User: The target is a bacterial AbrB/MazE/SpoVT family DNA-binding domain-containing protein: MKNEFEDDLIIVPVPPLVAVLLNLEKKKGSSLTEGEVLEARDNAVCIALPKGVCDAIAESRGYNDIDPERAWEEWVEIRSSLQAGSDS

The starting nanobody, numbered sequentially along its chain, is: QVQLVESGGGLVQPGGSLRLSCAASGFSIRFYGFNWYRQVPGQGLEWVTSINAVGNSDYADSVKGRFTVSRDNPKSTVSLQMNSLKPEDTGVYYCMAQFLLIPEVKHWGQGTQVTVSS

Predicted starting complex, target first:
């Protein structure tokens, strides 16, 4: 009997890529460039998990991670939504 | 412009229902949890319910079983279905969005009045 989560393994960053990028930007003290975001994505520590386990982790933490294949686009959206919060 | 706008409040008799809406604009709600608070006359702000970015919710004991929170990320809205309303539910209801990875990032709506009176 195989583990029920062995089918459809997907490679996911640990910790979530969104958390990695937020931490890098805080450490840097200024906005991340596209090159920095893509480098962080390419160097992220990843593990292989069944989809069902990935879904359960997202449910437990309360959000889904950004898509590594769209890392820059999704990061720009997140940063825009954080910066806009200072104006009505 | 970041904005949260609550709507759907009004006057209703005890036992009635209302559906509140919180419409977000100027930001993506993807990584935000949403909270409903109410200000009851003569009291401070009271937490009512929360919903996280994947749709899991929690409720204050006083509203559990009567209120249902939901979100629609494509429409950038969060809704609060309020059933079996009681006079003690009267108050100004506020929607608050909180960035889940940086909890000090918060956005507040301006509130909508709910009055439950016979």
């Amino acid at each position: 009997m195989k583990n029920e989560f062995e089918d459809d393994l997907i490679i996911v960053p640990v910790p979530p890529l969104v958390a990695v990028l937020l931490n890098l930007e805080k450490k840097k003290g200024s906005s991340l460039t596209e090159g920095e975001v893509l480098e962080a994505r390419d160097n992220a520590v990843c593990i292989a998990l069944p989809k069902g386990v990935c879904d359960a982790i997202a449910e437990s933490r309360g959000y889904n991670d950004i898509d590594p294949e769209r890392a820059w686009e999704e990061w720009v959206e997140i940063r825009s939504s954080l910066q806009a919060g200072s104006d009505s | 412009q970041v904005q949260l706008v609550e709507s759907g409040g009004g006057l209703v008799q005890p036992g009635g229902s209302l559906r509140l809406s919180c419409a977000a604009s100027g930001f993506s709600i993807r990584f935000y949890g949403f909270n409903w608070y109410r200000q009851v006359p003569g009291q401070g702000l009271e937490w009512v319910t929360s919903i996280n970015a994947v749709g899991n919710s929690d409720y204050a004991d006083s509203v559990k079983g009567r209120f249902t929170v939901s979100r629609d990320n494509p429409k950038s809205t969060v809704s609060l279905q309020m059933n079996s309303l009681k006079p003690e539910d009267t108050g100004v209801y506020y929607c608050m969005a909180q960035f889940l990875l940086i909890p000090e990032v918060k956005h507040w709506g301006q509130g909508t009045q709910v009055t439950v009176s016979s």

Model: Every structure and binding outcome discussed here is computed rather than measured.

User: In the binder's CDR2, Val54 rests against the target's Glu59, Gly62 and Tyr63, with a backbone hydrogen bond to Gly62. What happens on mutating valine 54 to glutamine?

Model: The variant is expected to be a weaker binder, so the starting design remains the baseline. Gln54 keeps the backbone bond and adds hydrogen bonds to the target's Asn64 and Glu59 backbone. These may not repay the cost of confining a flexible, polar side chain.

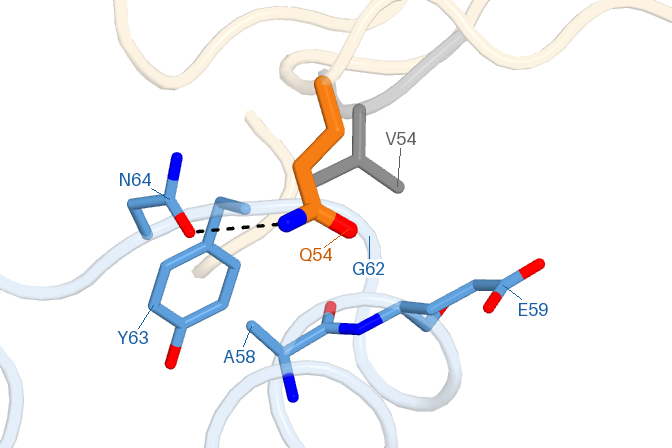
Valine 54 to glutamine near Glu59, Gly62 and Asn64, with the old side chain gray, the new one orange and target residues blue. Here and below, any dashes link polar atoms that lie close in one sampled model; a bond that most other predictions lack is treated as absent in the text.

User: Phe31 in CDR1 sits among the target's Val18, Tyr63, Ile66 and Ile78. What about phenylalanine 31 to tyrosine?

Model: This mutation is predicted to be harmful. Tyr31 hydrogen-bonds to the target backbone at Asn64 and Ile66 but no longer packs against Ile66. Burying a hydroxyl in this largely hydrophobic pocket probably costs more than it returns.

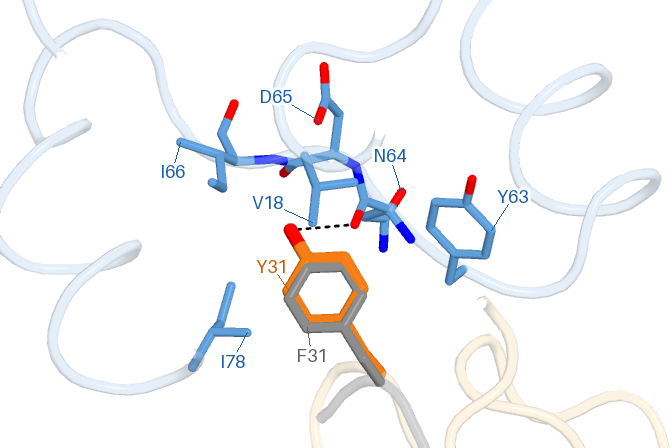
Phenylalanine 31 to tyrosine among the target's Val18, Tyr63, Asn64, Ile66 and Ile78.

User: Back at the binder residue lying against the target's Glu59, Gly62 and Tyr63, how does valine 54 to asparagine fare?

Model: A weaker binder is expected. Asn54 bonds to the target's Ala58 backbone and still touches Tyr63, but gives up the Glu59 packing and the backbone bond to Gly62. A short polar group seems to cover this surface poorly.

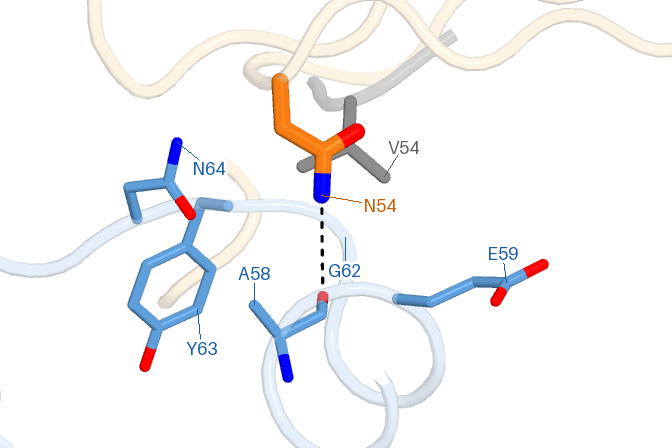
Valine 54 to asparagine beside the target's Ala58, Glu59, Gly62 and Tyr63.

User: Gly26 in CDR1 only grazes the target's Ala84. What does glycine 26 to serine do?

Model: It is predicted to be harmless, with no gain, and the baseline stands. Ser26 just brushes the target's Ser80, while the binder's Tyr32 gains contact with Ser81 and its Ser28 loses contact with Glu77. Position 26 is probably too peripheral to matter much.

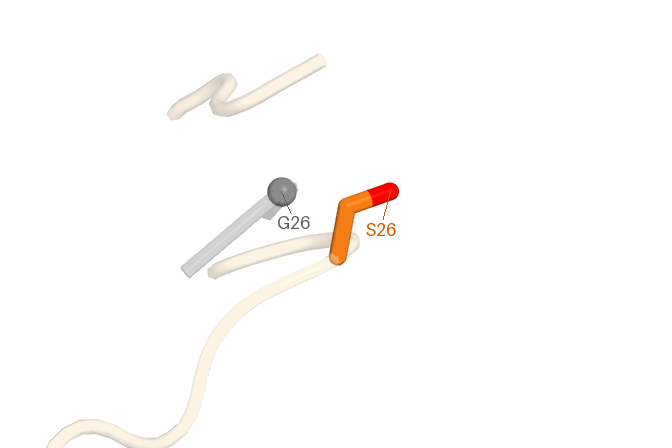
Glycine 26 to serine, with no target residue near enough to draw.

User: And valine 54 to phenylalanine, at that binder contact with the target's Glu59, Gly62 and Tyr63?

Model: This variant is expected to be a much weaker binder. The prediction yields no reliable arrangement of the complex, so there are no contacts to explain why.

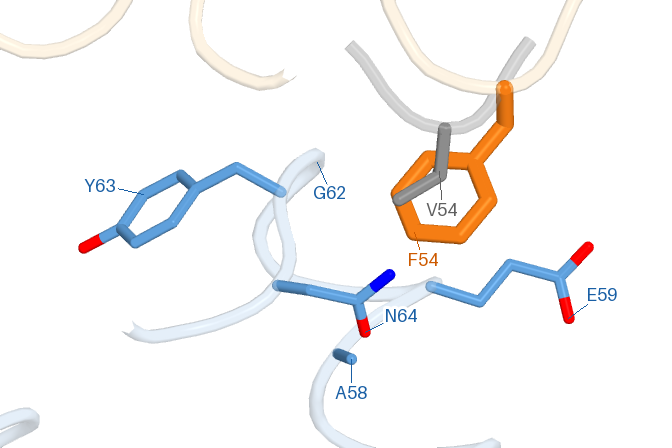
Valine 54 to phenylalanine, shown with the target's Glu59, Gly62 and Tyr63.

User: The binder's Ala53 touches the target's Tyr63 and bonds backbone to backbone with Gly62. How about alanine 53 to glycine?

Model: Predicted binding is essentially unchanged, and the baseline keeps alanine. Gly53 loses the Tyr63 contact but retains the Gly62 bond, suggesting that the main chain matters more here than the methyl group.

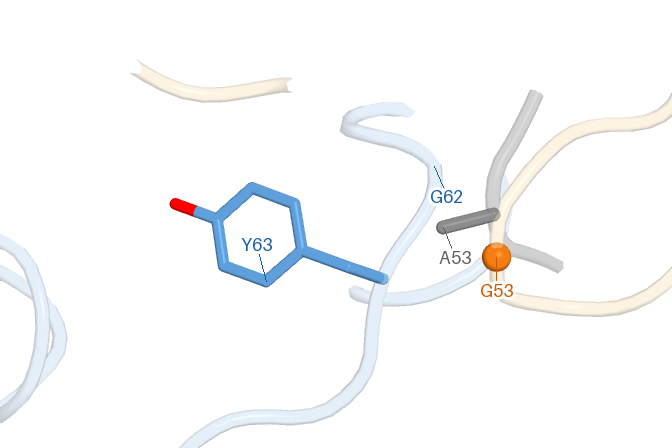
Alanine 53 to glycine next to the target's Gly62 and Tyr63.

User: In CDR3, Leu100 hardly reaches the target's Gly62 and Tyr63. What comes of leucine 100 to isoleucine?

Model: The mutation is predicted to be helpful, and this variant becomes the baseline. Ile100 packs against Tyr63, perhaps because branching nearer the backbone places its nonpolar surface closer to the ring. Other contacts shift too: the binder's Tyr32 gains a hydrogen bond and packing with the target's Ser81, while its Ser28 loses the bond to Glu77.

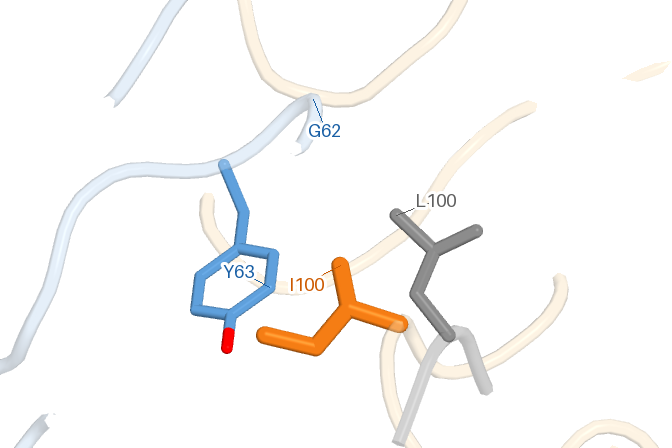
Leucine 100 to isoleucine by the target's Gly62 and Tyr63.

User: Ser28 in CDR1 now just skims the target's Glu77. What about serine 28 to glutamine?

Model: It is predicted to be harmless but no improvement, so serine stays. The longer Gln28 lies against Glu77, a contact that apparently adds little.

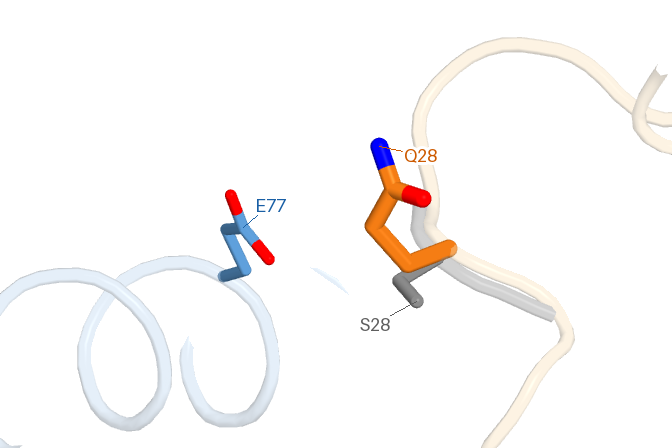
Serine 28 to glutamine alongside the target's Glu77.

User: In this baseline, His107 of CDR3 hydrogen-bonds to the target's Ser81 backbone and touches Ala84. What happens with histidine 107 to isoleucine?

Model: The result is expected to be a weaker binder. Ile107 loses both contacts and only grazes the target's Gly85. Its hydrocarbon side chain cannot hydrogen-bond and seems to find no replacement packing.

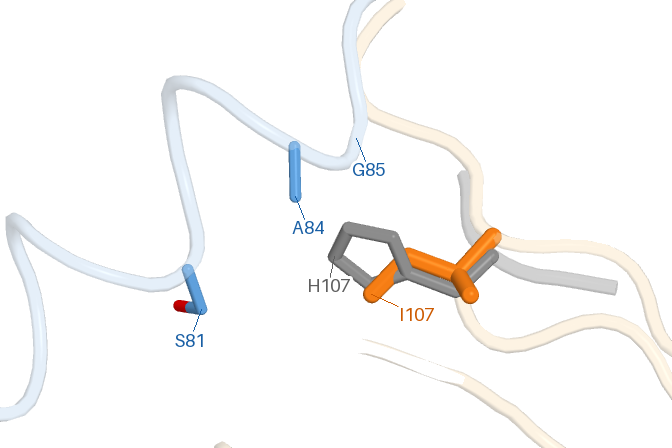
Histidine 107 to isoleucine near the target's Ser81, Ala84 and Gly85.

User: Tyr32 in CDR1 both hydrogen-bonds to the target's Ser81 and leans on it. How does tyrosine 32 to asparagine do?

Model: The predictions mark it as harmful. Asn32 scarcely meets Ser81, probably being too short to supply either the bond or the packing.

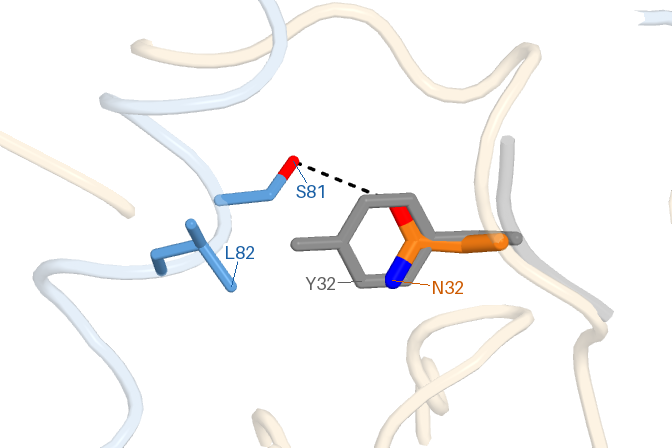
Tyrosine 32 to asparagine opposite the target's Ser81 and Leu82.

User: What about histidine 107 to leucine, where the binder meets the target's Ser81 backbone and Ala84?

Model: A much weaker binder is expected. Like isoleucine, Leu107 loses those contacts and merely brushes Gly85, suggesting that this spot suits a polar ring better than an aliphatic group. The contacts do not explain why leucine fares worse than isoleucine.

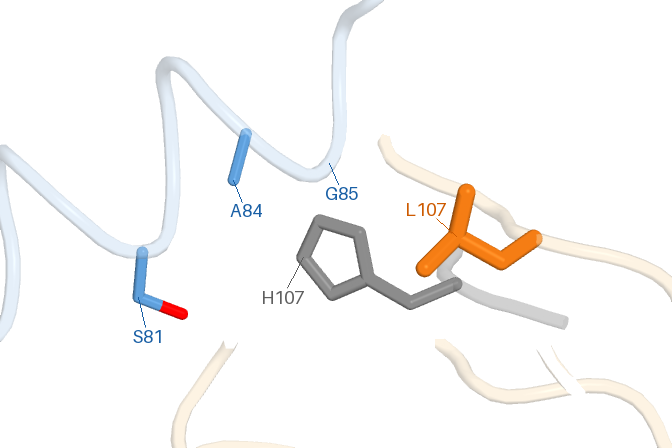
Histidine 107 to leucine with the target's Ser81, Ala84 and Gly85.

User: The binder's Val54 currently packs against the target's Ala58, Glu59, Gly62 and Tyr63. What does valine 54 to tyrosine do?

Model: This variant is expected to be a stronger binder and takes over as the baseline. Tyr54 lies across Ala58, Glu59, Gly62 and Asn64 and makes the backbone bond to Gly62, although the binder's His107 loses its bond to Ser81. A broad ring with a polar tip may suit this partly polar surface. Phenylalanine's result warns against crediting the ring alone, but that variant also lacks Ile100, so the hydroxyl's role is not isolated.

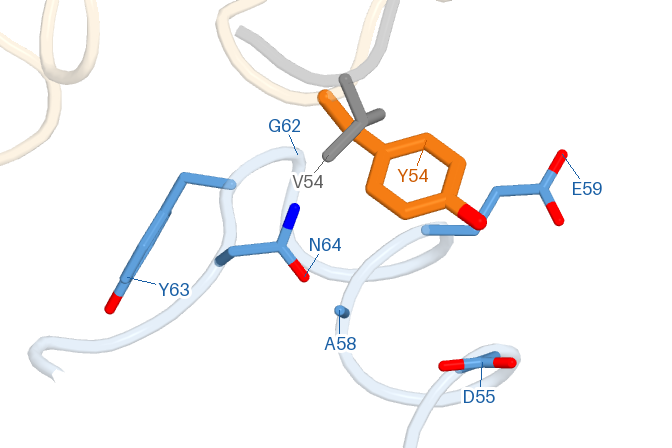
Valine 54 to tyrosine beside the target's Ala58, Glu59, Gly62 and Asn64.

User: And tyrosine 32 to tryptophan, replacing the binder ring that bonds to and rests on the target's Ser81?

Model: This is predicted to be harmless, with no advantage, so tyrosine stays. Trp32 preserves both interactions, as might be expected of another large aromatic that can donate a hydrogen bond.

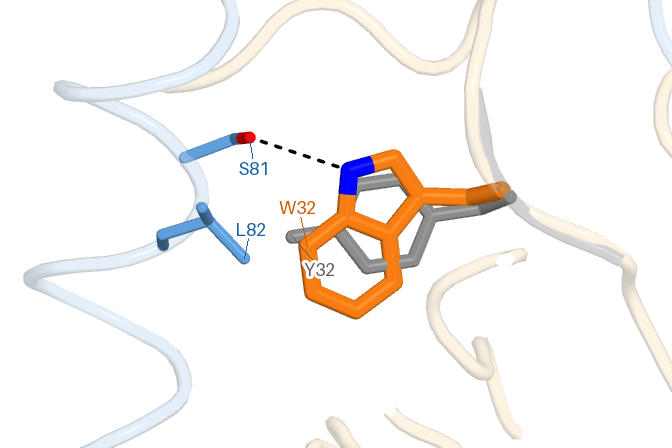
Tyrosine 32 to tryptophan by the target's Ser81 and Leu82.

User: Arg30 in CDR1 forms a salt bridge with the target's Glu74 and a hydrogen bond to the Asp65 backbone. What about arginine 30 to lysine?

Model: The mutation is predicted to be helpful and joins the baseline. Lys30 keeps both interactions and adds packing against the target's Asn64, while the binder's His107 regains its bond to Ser81. The slimmer side chain may fit this acidic patch more comfortably while supplying the same charge.

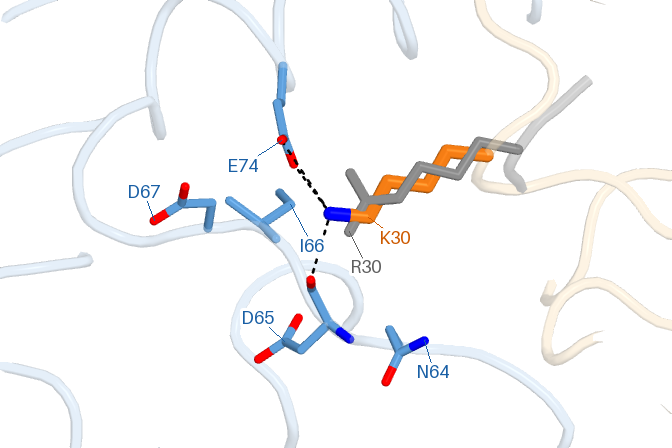
Arginine 30 to lysine among the target's Asn64, Asp65 and Glu74.

User: With the binder's Lys30 engaging the target's Asn64, Asp65 and Glu74, what follows from lysine 30 to proline?

Model: It is predicted to be very harmful. Pro30 holds no lasting contact with the target. Proline lacks the charge and reach for the salt bridge, the likely cause, and may also distort the loop.

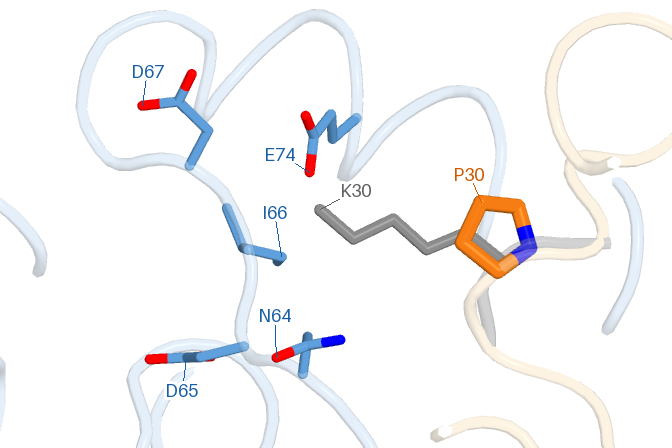
Lysine 30 to proline, shown with the target's Asn64, Asp65 and Glu74.

User: Asn52 in CDR2 sits against the target's Gly62. How does asparagine 52 to glycine turn out?

Model: The variant is expected to be a far weaker binder. Gly52 makes no persistent target contact, and the binder also loses the hydrogen bonds from Ala53 to Gly62 and from Asn56 to Glu59. Asn52 may therefore hold CDR2 in shape, which flexible glycine would do poorly.

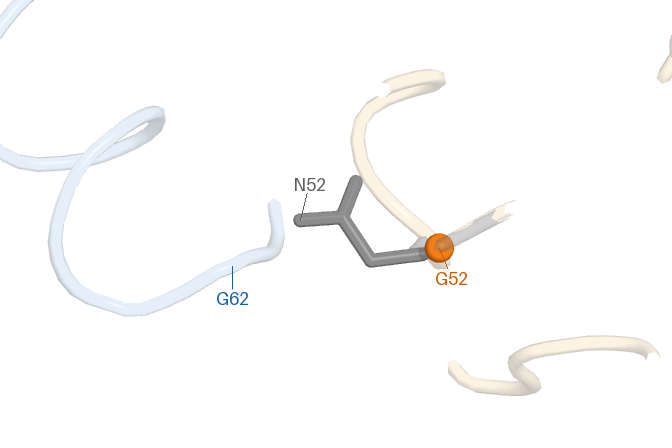
Asparagine 52 to glycine near the target's Gly62.

User: What about tyrosine 32 to glutamine, at the binder's hydrogen bond and packing contact with the target's Ser81?

Model: This mutation is predicted to be strongly harmful. Gln32 keeps a hydrogen bond to Ser81 but not the packing, and the binder's Lys30 loses its bond to the Asp65 backbone. With tryptophan tolerated and both amides unfavorable, the aromatic ring seems important beyond the hydrogen bond.

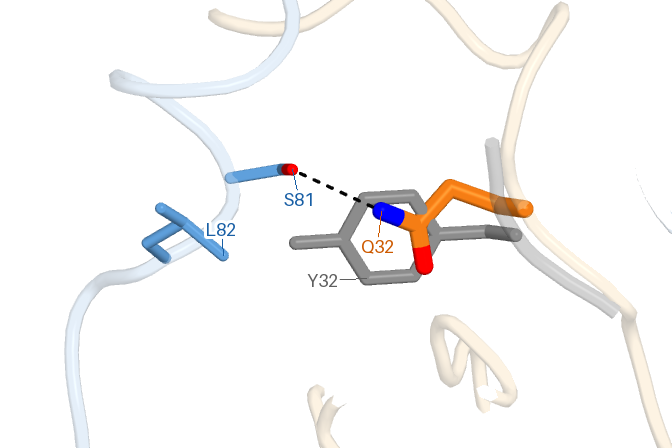
Tyrosine 32 to glutamine facing the target's Ser81 and Leu82.

User: Which design comes out best, and what does this target want from a binder?

Model: The best carries leucine 100 to isoleucine, valine 54 to tyrosine and arginine 30 to lysine. It is expected to be a much stronger binder than the starting nanobody, with a confidently predicted interface.

Its sequence is: QVQLVESGGGLVQPGGSLRLSCAASGFSIKFYGFNWYRQVPGQGLEWVTSINAYGNSDYADSVKGRFTVSRDNPKSTVSLQMNSLKPEDTGVYYCMAQFILIPEVKHWGQGTQVTVSS

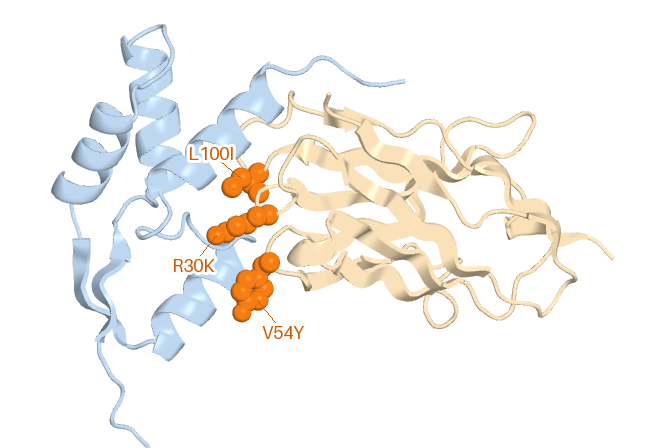
The whole final complex, with the target pale blue, the binder pale orange and the mutated side chains as orange spheres.

The predictions favor nonpolar side chains against the target's hydrophobic surface. The binder's Phe31 meets Val18, Ile66 and Ile78, and its Ile100 meets Tyr63. Binder residues Phe99, Leu101, Ile102 and Val105 extend this packing toward the target's Ala19, Leu22 and Leu82, though no variant tests them.

Around that core, the predictions favor a positive charge at binder position 30, preferably lysine, facing the target's Glu74. The target's Ser81 is best served by a hydrogen-bonding aromatic at binder position 32 and histidine at 107. In CDR2, Asn52 and Tyr54 are favored, along with backbone bonds to the target's Gly62. Binder positions 26, 28 and 53 tolerate the mutations tried.

In the binder, the predictions argue against proline at 30, tyrosine at 31, amides at 32 or 54, glycine at 52, leucine or isoleucine at 107, and phenylalanine at 54, at least in the starting design. New hydrogen bonds alone do not ensure better predicted binding, and the favorable mutations all add close packing while keeping the mutated position's existing polar interactions.